Nanobody substitutions against a bacterial HPt domain

A lone aromatic residue, a helical phenylalanine, marked the site on this bacterial HPt domain-containing protein. Leucines and a valine accompanied it, along with loops bearing glycines and aspartates.

Target sequence: MTEAYRQELKSYLFSRFNLSDEQMNRMLPELLATLGRYMTNLEEKLKEGDLEQLGRAGHTMKGALLNLGLSQCAEIAYQIEIKGKSGAVDADFTGMVDSMRRLIDNYLE

Starting nanobody (VHH) sequence: QVQLVESGGGLVQAGGSLRLSCAASGFTYKIPIMAWYRQAPGKEREWVAAISGKKGDTKYADSVKGRFTISRDNAKNTVYLQMNSLKPEDTAVYYCYVQSYERYWGQGTQVTVSA

Modelled complex:
């Protein structure tokens, strides 16, 4: 993760949650690790072929992304959630999950 | 190696029926979505029907509802398109499409419906 991305996340966490620099240094690695696990889980649900469970993983991912201020990624997660839960077989789940991974990798180490 | 092999295309008179098959092989992961697309001469490829792997949810393009039925055999990793009441407008190359961890396309099978 570049320093620019790190400062983006730190600025958001300060402005939104009033976290001190010490709190951010302690919490940010944990938040990113959780995001990484949720991203892996999203990919696992795609591999398992269960659209409803993929949608639930999208919901969980959305929450984590919003807590980090990653609104563009959260919109993708929301689309996965809604379309997965409704069984929207005309949606491009493979593309949405791939787009998420590529965007998230900018923030993961 | 992932392969998608379509079969069942051919020439048929209007009002007739055809059944397309697409056998998917070489996949490591489950296949959440299998679908059919078609492309008529001079037109863009269009979605026709799709089916989910677990629940068997289906959806159809409006132009084929009530005439076409998509189904799949998960044991064989094969998707079918039963096409009834065929019209000259259904003339196209039909492509198998699979969403897994990546997206995959078949080579296509020609369907020609004569008046």
């Amino acid at each position: 993760m570049t320093e620019a991305y790190r400062q983006e996340l730190k600025s958001y966490l300060f402005s939104r949650f009033n976290l001190s620099d010490e709190q951010m240094n302690r919490m940010l690695p944990e938040l990113l690790a959780t995001l990484g696990r949720y991203m892996t889980n999203l990919e696992e649900k795609l591999k398992e072929g269960d659209l409803e469970q993929l949608g639930r993983a999208g919901h969980t991912m959305k929450g984590a992304l919003l807590n980090l201020g990653l609104s563009q990624c959260a919109e993708i997660a929301y689309q996965i959630e809604i379309k997965g839960k409704s069984g929207a077989v005309d949606a491009d789940f493979t593309g949405m999950v791939d787009s998420m991974r590529r965007l998230i990798d900018n923030y993961l180490e | 190696q992932v392969q998608l092999v379509e079969s069942g295309g051919g020439l048929v008179q209007a009002g007739g029926s055809l059944r397309l098959s697409c056998a998917a092989s070489g996949f490591t992961y489950k296949i959440p979505i299998m679908a059919w697309y078609r492309q008529a001469p001079g037109k863009e490829r269009e979605w026709v029907a799709a089916i989910s792997g677990k629940k068997g949810d289906t959806k159809y393009a409006d132009s084929v509802k009530g005439r076409f039925t998509i189904s799949r055999d998960n044991a064989k990793n094969t998707v079918y398109l039963q096409m009834n009441s065929l019209k000259p407008e259904d003339t196209a190359v039909y492509y198998c499409y699979v969403q897994s961890y990546e997206r995959y396309w078949g080579q296509g099978t020609q369907v020609t419906v004569s008046a």

All structures, and every judgment that binding rose, fell or held, were computed rather than measured. Numbering is sequential along each chain and follows no antibody scheme.

In the starting model, the binder's CDR1 lay against target K47 to L51 and reached V89 and F93. CDR2 met target D50, V89 and D90, while CDR3 covered target A91 to T94 and extended to E43 and K47. Each trial made one substitution in the parent sequence, meaning the best design up to that point.

Trial 1. With K30→H in CDR1, predicted affinity sank far below that of the parent sequence. Binder K30 had rested against target E48 and shared a main-chain hydrogen bond with target K47. The variant could not be placed reliably, so its contacts were unknown. A flexible, positive lysine probably suited the neighbouring glutamate better than a short, mostly neutral ring.

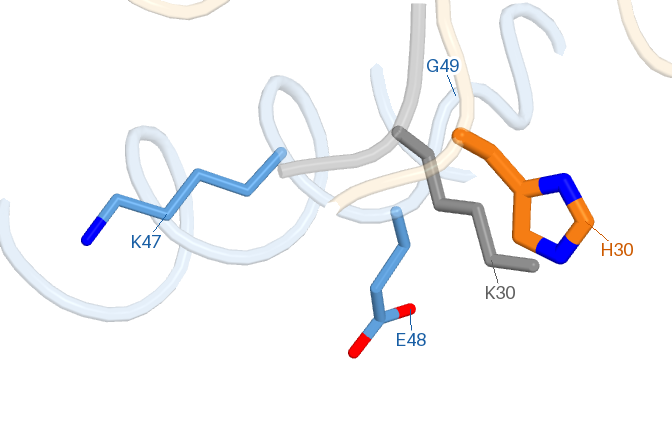
K30→H beside target K47, E48 and G49, with the old side chain gray, the new one orange and target residues blue. Only one of the repeated predictions is pictured each time, with dashes for its possible hydrogen bonds; the text goes by what most predictions agree on, which may be fewer bonds.

Trial 2. Y29→R was predicted to leave the binder less able to bind. Like the tyrosine, the arginine lay against target K47, and it added a salt bridge to target E44. However, binder K30 lost its hold on target K47 and E48, and binder Y101 lost its hydrogen bond to target E43. The new charge pair apparently did not repay that disturbance.

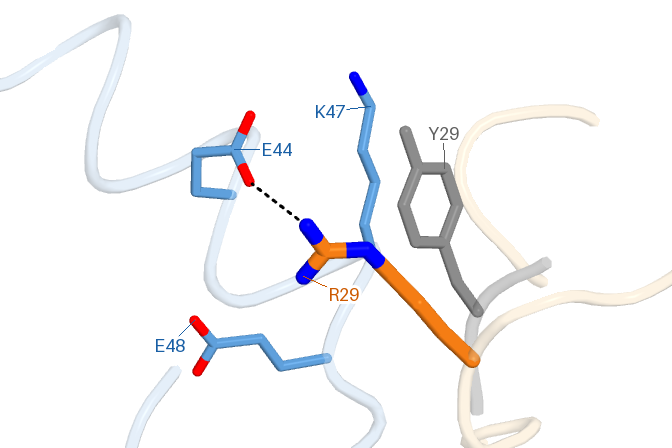
Y29→R near target E44, K47 and E48, with the old binder overlaid on the new pose.

Trial 3. For R103→L in CDR3, computed binding was far weaker than that of the parent sequence. The arginine had lain across target D92 and T94, forming a salt bridge with the aspartate. No dependable model emerged with leucine, which plausibly left that carboxylate facing a hydrocarbon instead of a countercharge.

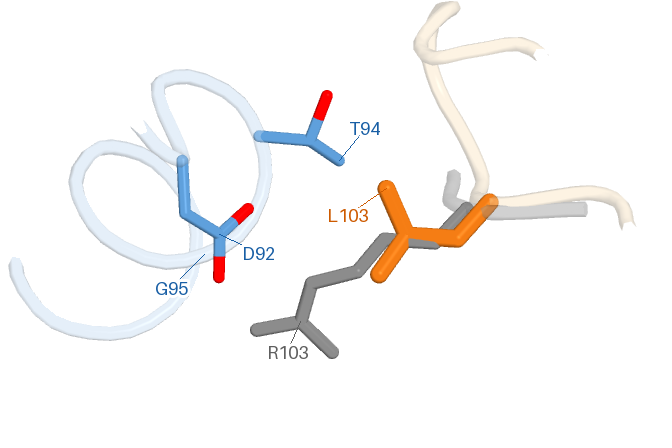
R103→L with target D92, T94 and G95.

Trial 4. K54→S in CDR2 appeared to impair modelled binding. The lysine had leaned on target D50 and paired with its charge, whereas serine only grazed target G49, D50 and L51. The hydrogen bond from binder Y101 to target E43 also disappeared. Serine was probably too short to engage the aspartate.

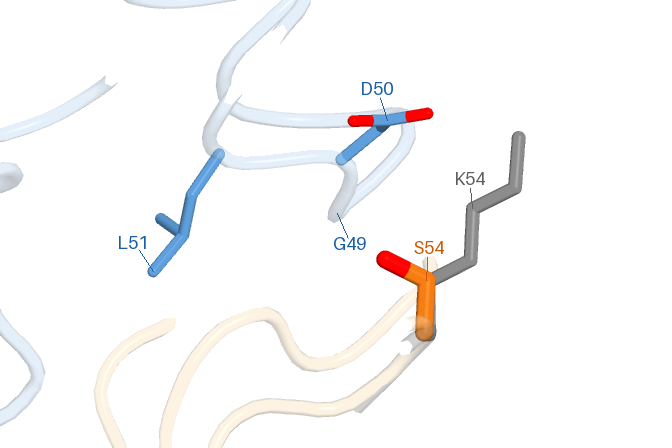
K54→S beside target G49, D50 and L51.

Trial 5. E102→D was classed as preserving predicted affinity, and the parent sequence was retained. Both acids made only glancing contact with target T94, so shortening this CDR3 side chain while keeping its charge changed little at the interface.

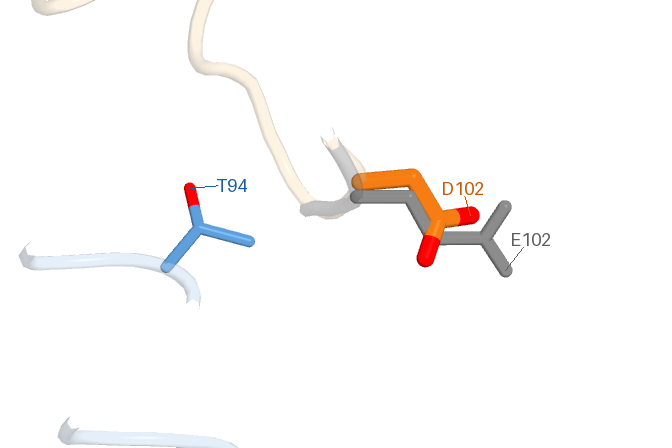
E102→D next to target T94.

Trial 6. The Y101→P variant seemed, in the calculation, to bind far less strongly than the parent sequence. This CDR3 tyrosine had covered target E43 and K47 and hydrogen-bonded to the glutamate. The variant's placement was uncertain. Proline removed the aromatic surface and restricted the backbone, and either could have been responsible.

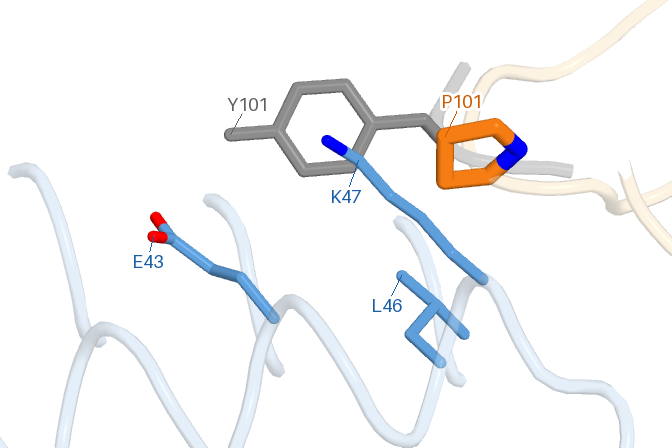
Y101→P with target E43, L46 and K47.

Trial 7. With Y101→W, predicted affinity rose above that of the parent sequence. Tryptophan gave up the hydrogen bond to target E43 but stayed against E43 and K47 and also reached target L46. I took this to mean that broad contact with the helix mattered more than the tyrosine hydroxyl. W101 was carried forward.

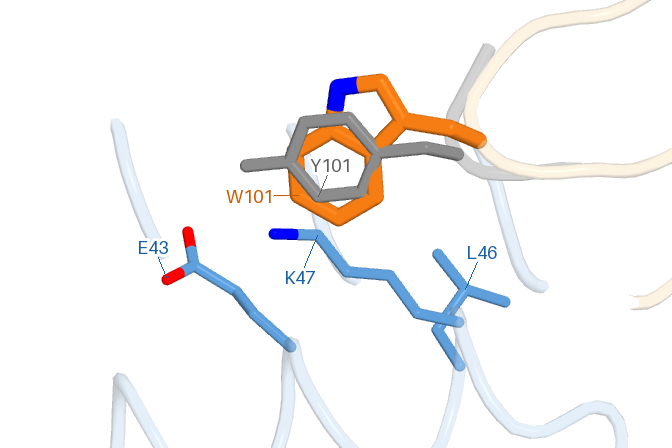
Y101→W alongside target E43, L46 and K47.

Trial 8. E102→H was expected to leave the binder better able to bind. Histidine, like glutamate, merely brushed target T94, and binder Q99 lost a hydrogen bond to that threonine while keeping the one to its backbone. The contacts did not explain the gain, although removing a negative charge near an acidic surface may have helped. H102 joined the parent sequence.

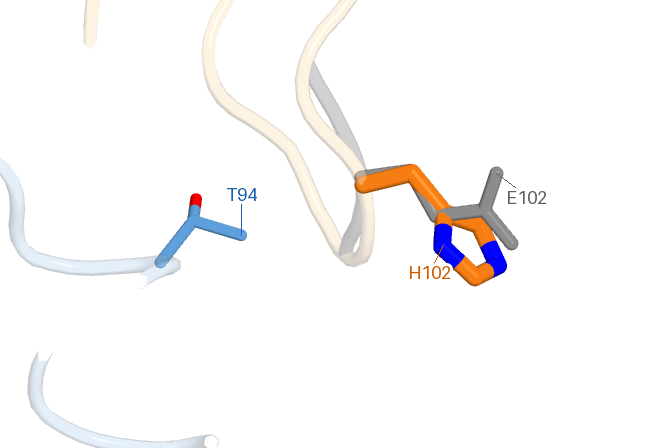
E102→H next to target T94.

Trial 9. For Q99→Y in CDR3, computed binding was much weaker than that of the parent sequence. The glutamine had hydrogen-bonded to the backbone of target A91, F93 and T94 while resting on D92. Tyrosine yielded no trustworthy arrangement. A slender amide can donate and accept hydrogen bonds through separate atoms, a geometry that a bulky phenol presumably could not reproduce.

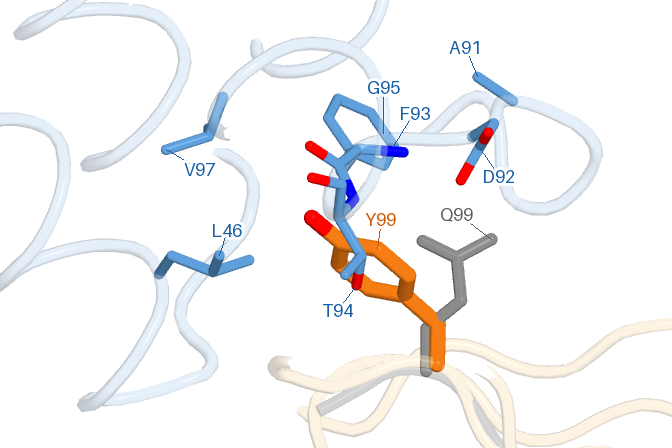
Q99→Y near target A91 to G95, with the variant overlaid on the earlier design's pose.

Trial 10. I33→H in CDR1 appeared to impair predicted binding severely. The isoleucine had sat against target L51, V89 and F93, the hydrophobic part of the site. The histidine complex was too uncertain to interpret, but burying a polar imidazole among those side chains would probably be costly.

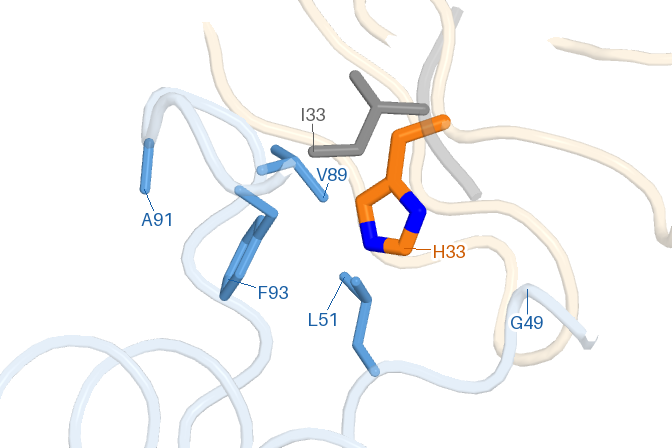
I33→H near target L51, V89 and F93, with the variant overlaid on the earlier design's pose.

Trial 11. P32→L in CDR1 was classed computationally as affinity-enhancing. Proline had rested only on target G49; leucine kept that contact and extended to target D50, L51, L54 and F93. Binder I33 gave up target L51, while binder D57 and R103 settled against target G87 and D92, respectively. Fuller coverage of the hydrophobic patch was the likely benefit, and L32 was carried forward.

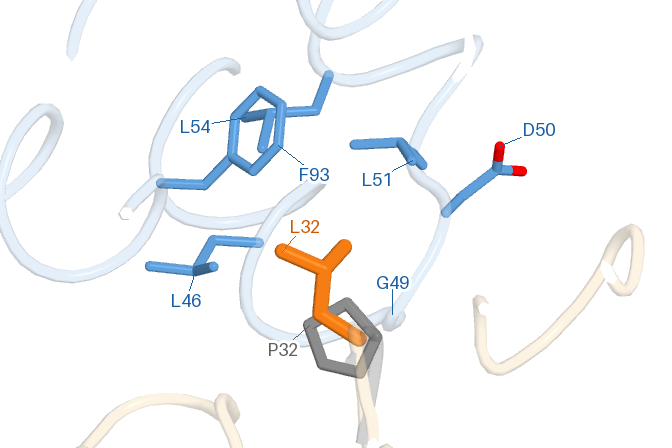
P32→L with target G49, D50, L51, L54 and F93.

Trial 12. The K59→R variant seemed, as modelled, to bind about as strongly as the parent sequence. This CDR2 side chain shifted its packing from target D90 to A88 and V89 but kept the salt bridge to D90. Either positive residue apparently served, and the parent sequence retained lysine.

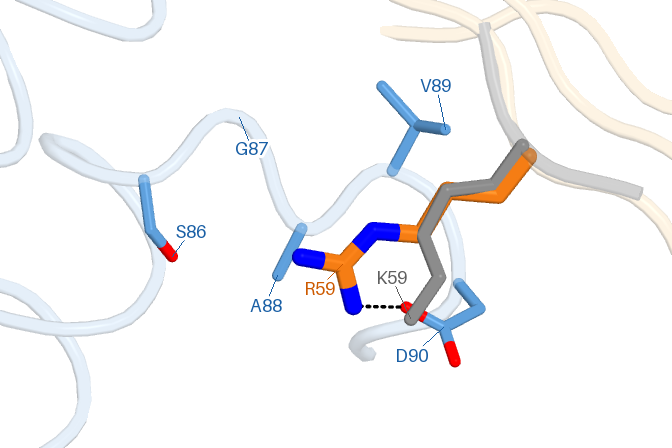
K59→R beside target A88, V89 and D90.

Trial 13. With A50→K in CDR2, expected affinity fell far below that of the parent sequence. The alanine had sat directly against target V89, and the lysine variant found no reliable orientation. A spot that suited a methyl group probably offered neither room nor adequate solvation for a long, charged chain.

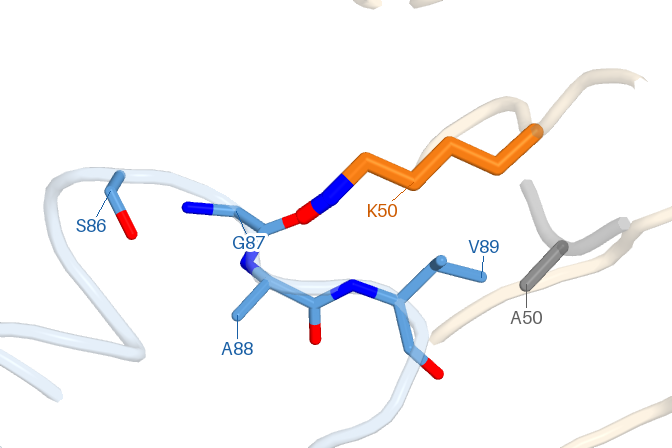
A50→K with target S86 to V89.

Trial 14. S52→W in CDR2 was predicted to leave the binder much less able to bind. Serine had scarcely reached target L51 and V89. Tryptophan pressed on target L51, S86 and G87, and the nanobody shifted. Binder I33, W47 and K59 gained contacts with target L51, V89 and S86, respectively, but binder L32 came away from target D50, L54 and F93. The indole seemed to have levered the leucine out of its seat.

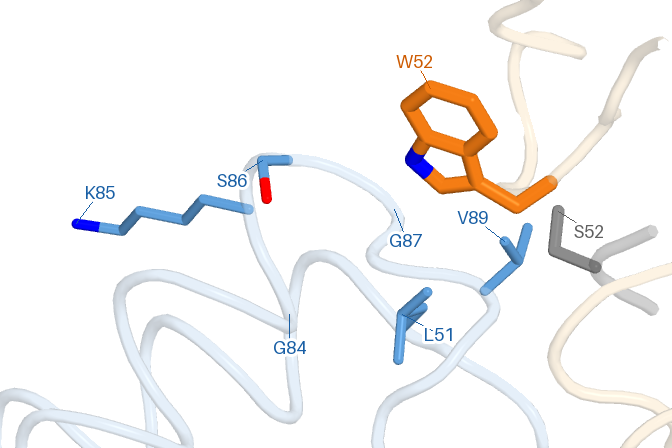
S52→W near target L51, S86, G87 and V89.

Trial 15. For K59→Y, computed binding was weaker than that of the parent sequence. Tyrosine lay against target G87 and V89 and hydrogen-bonded to the G87 backbone, while binder D57 lost touch with that glycine. The salt bridge to target D90 was gone. Taken with the tolerated arginine, this suggested that positive charge was what counted here.

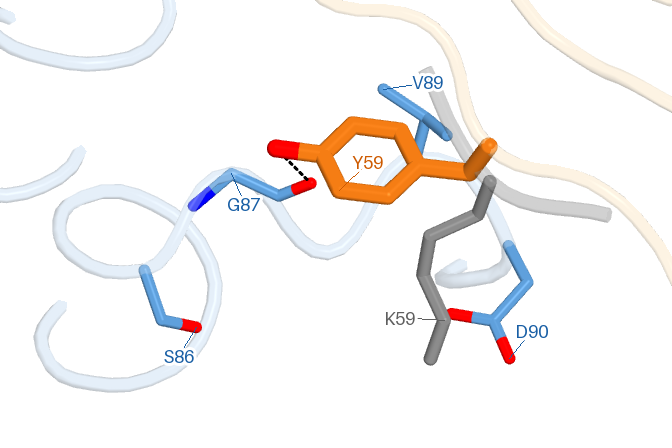
K59→Y beside target G87, V89 and D90.

Trial 16. D57→I in CDR2 appeared to have essentially no effect on predicted binding. Isoleucine kept the contact with target G87 and added V89, and binder K55 formed a salt bridge with target E52. The contacts did not reveal why these additions brought no benefit, and the substitution was not retained.

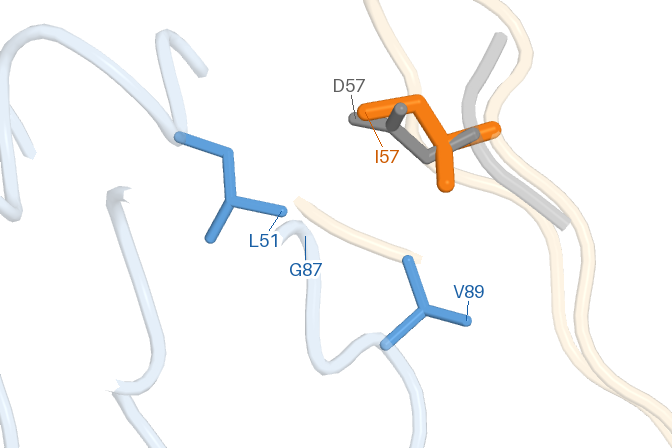
D57→I with target L51, G87 and V89.

Trial 17. H102→T was classed as affinity-preserving in the prediction. Threonine skimmed target T94 as histidine had, and binder R103 lost its packing against target D92, though not the salt bridge. The result fitted the idea that shedding the acid at binder position 102 mattered more than gaining a ring. Histidine stayed.

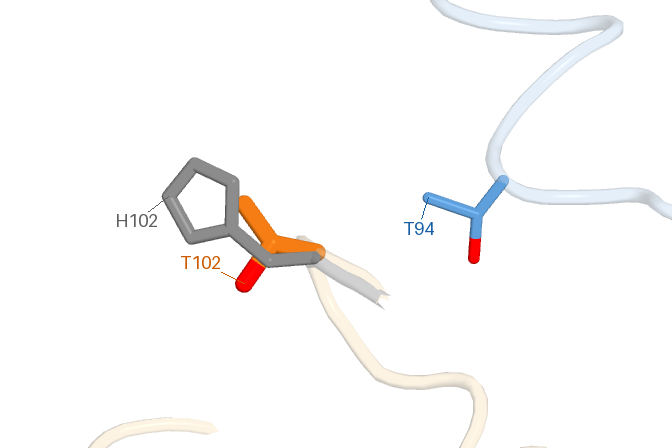
H102→T next to target T94.

Trial 18. The L32→G variant seemed, by calculation, to bind far less strongly than the parent sequence. The leucine's contacts with target G49, D50, L51, L54 and F93 vanished. Glycine took over the main-chain hydrogen bond to target K47 from binder K30, which also left target E48. Binder I33 and S52 closed onto target L51, and binder G53 bonded to the backbone of target G49, but this rearrangement apparently could not replace the buried leucine.

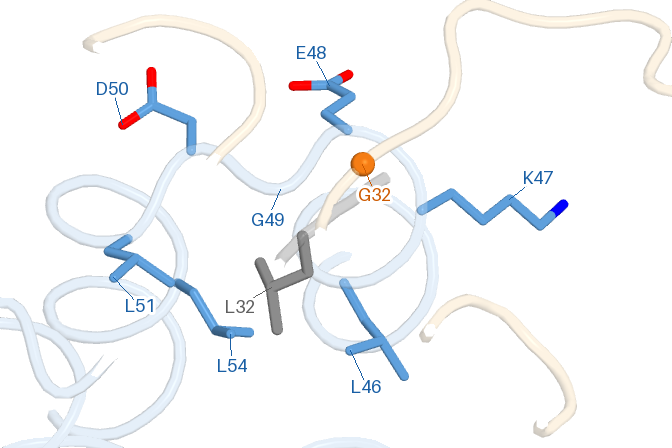
L32→G with target K47, G49, D50, L51 and L54.

Trial 19. With K54→N, predicted affinity stayed about level with that of the parent sequence. Asparagine remained against target D50, exchanging the salt bridge for a hydrogen bond, and binder K55 paired with target E52. Compared with serine, this suggested that reaching the aspartate mattered more than charge, although the new salt bridge may have compensated. Lysine was kept.

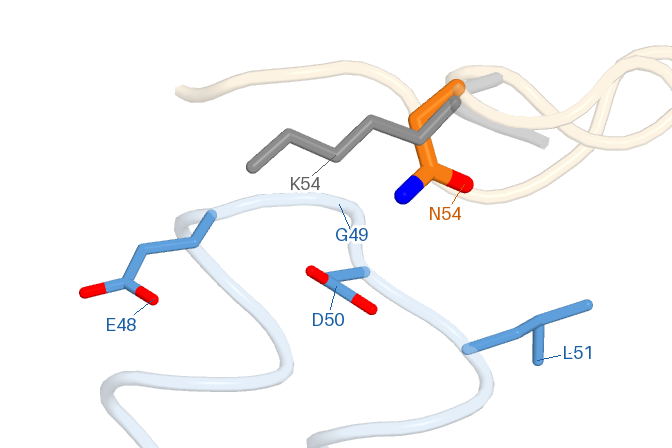
K54→N beside target G49, D50 and L51.

The best design combined P32→L, Y101→W and E102→H. It was predicted to bind far better than the starting nanobody, and its interface was modelled with confidence.

Final sequence: QVQLVESGGGLVQAGGSLRLSCAASGFTYKILIMAWYRQAPGKEREWVAAISGKKGDTKYADSVKGRFTISRDNAKNTVYLQMNSLKPEDTAVYYCYVQSWHRYWGQGTQVTVSA

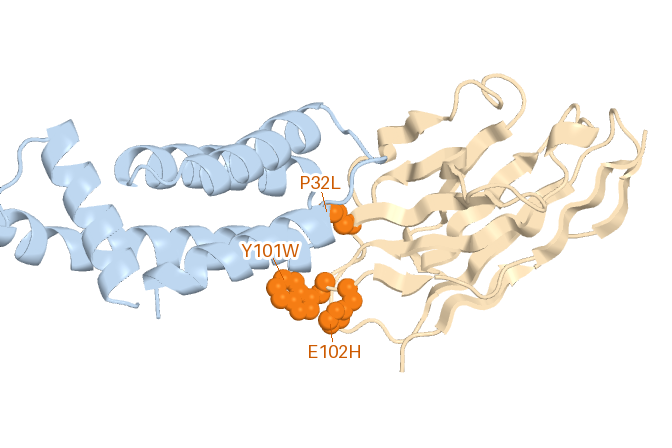
The whole final complex, with the target pale blue, the binder pale orange and the side chains from P32→L, Y101→W and E102→H as orange spheres.

The predictions favored aliphatic side chains over the target's L51, L54, V89 and F93: leucine at binder position 32, isoleucine at 33 and a small alanine at 50. They also favored a broad aromatic at binder 101 against target E43, L46 and K47, and glutamine at binder 99 to satisfy the target backbone around F93.

Around that core, the models preferred a partner for the target's acids: binder K30 beside E48, binder R103 for D92, lysine or arginine at binder 59 for D90, and lysine or asparagine at binder 54 for D50. Histidine or threonine suited binder 102 better than an acid. The changes to avoid, by these predictions, were polar residues in the hydrophobic core, bulk at binder 50, 52 or 99, glycine at 32, proline at 101, and new contacts that displaced established ones, as with arginine at binder 29.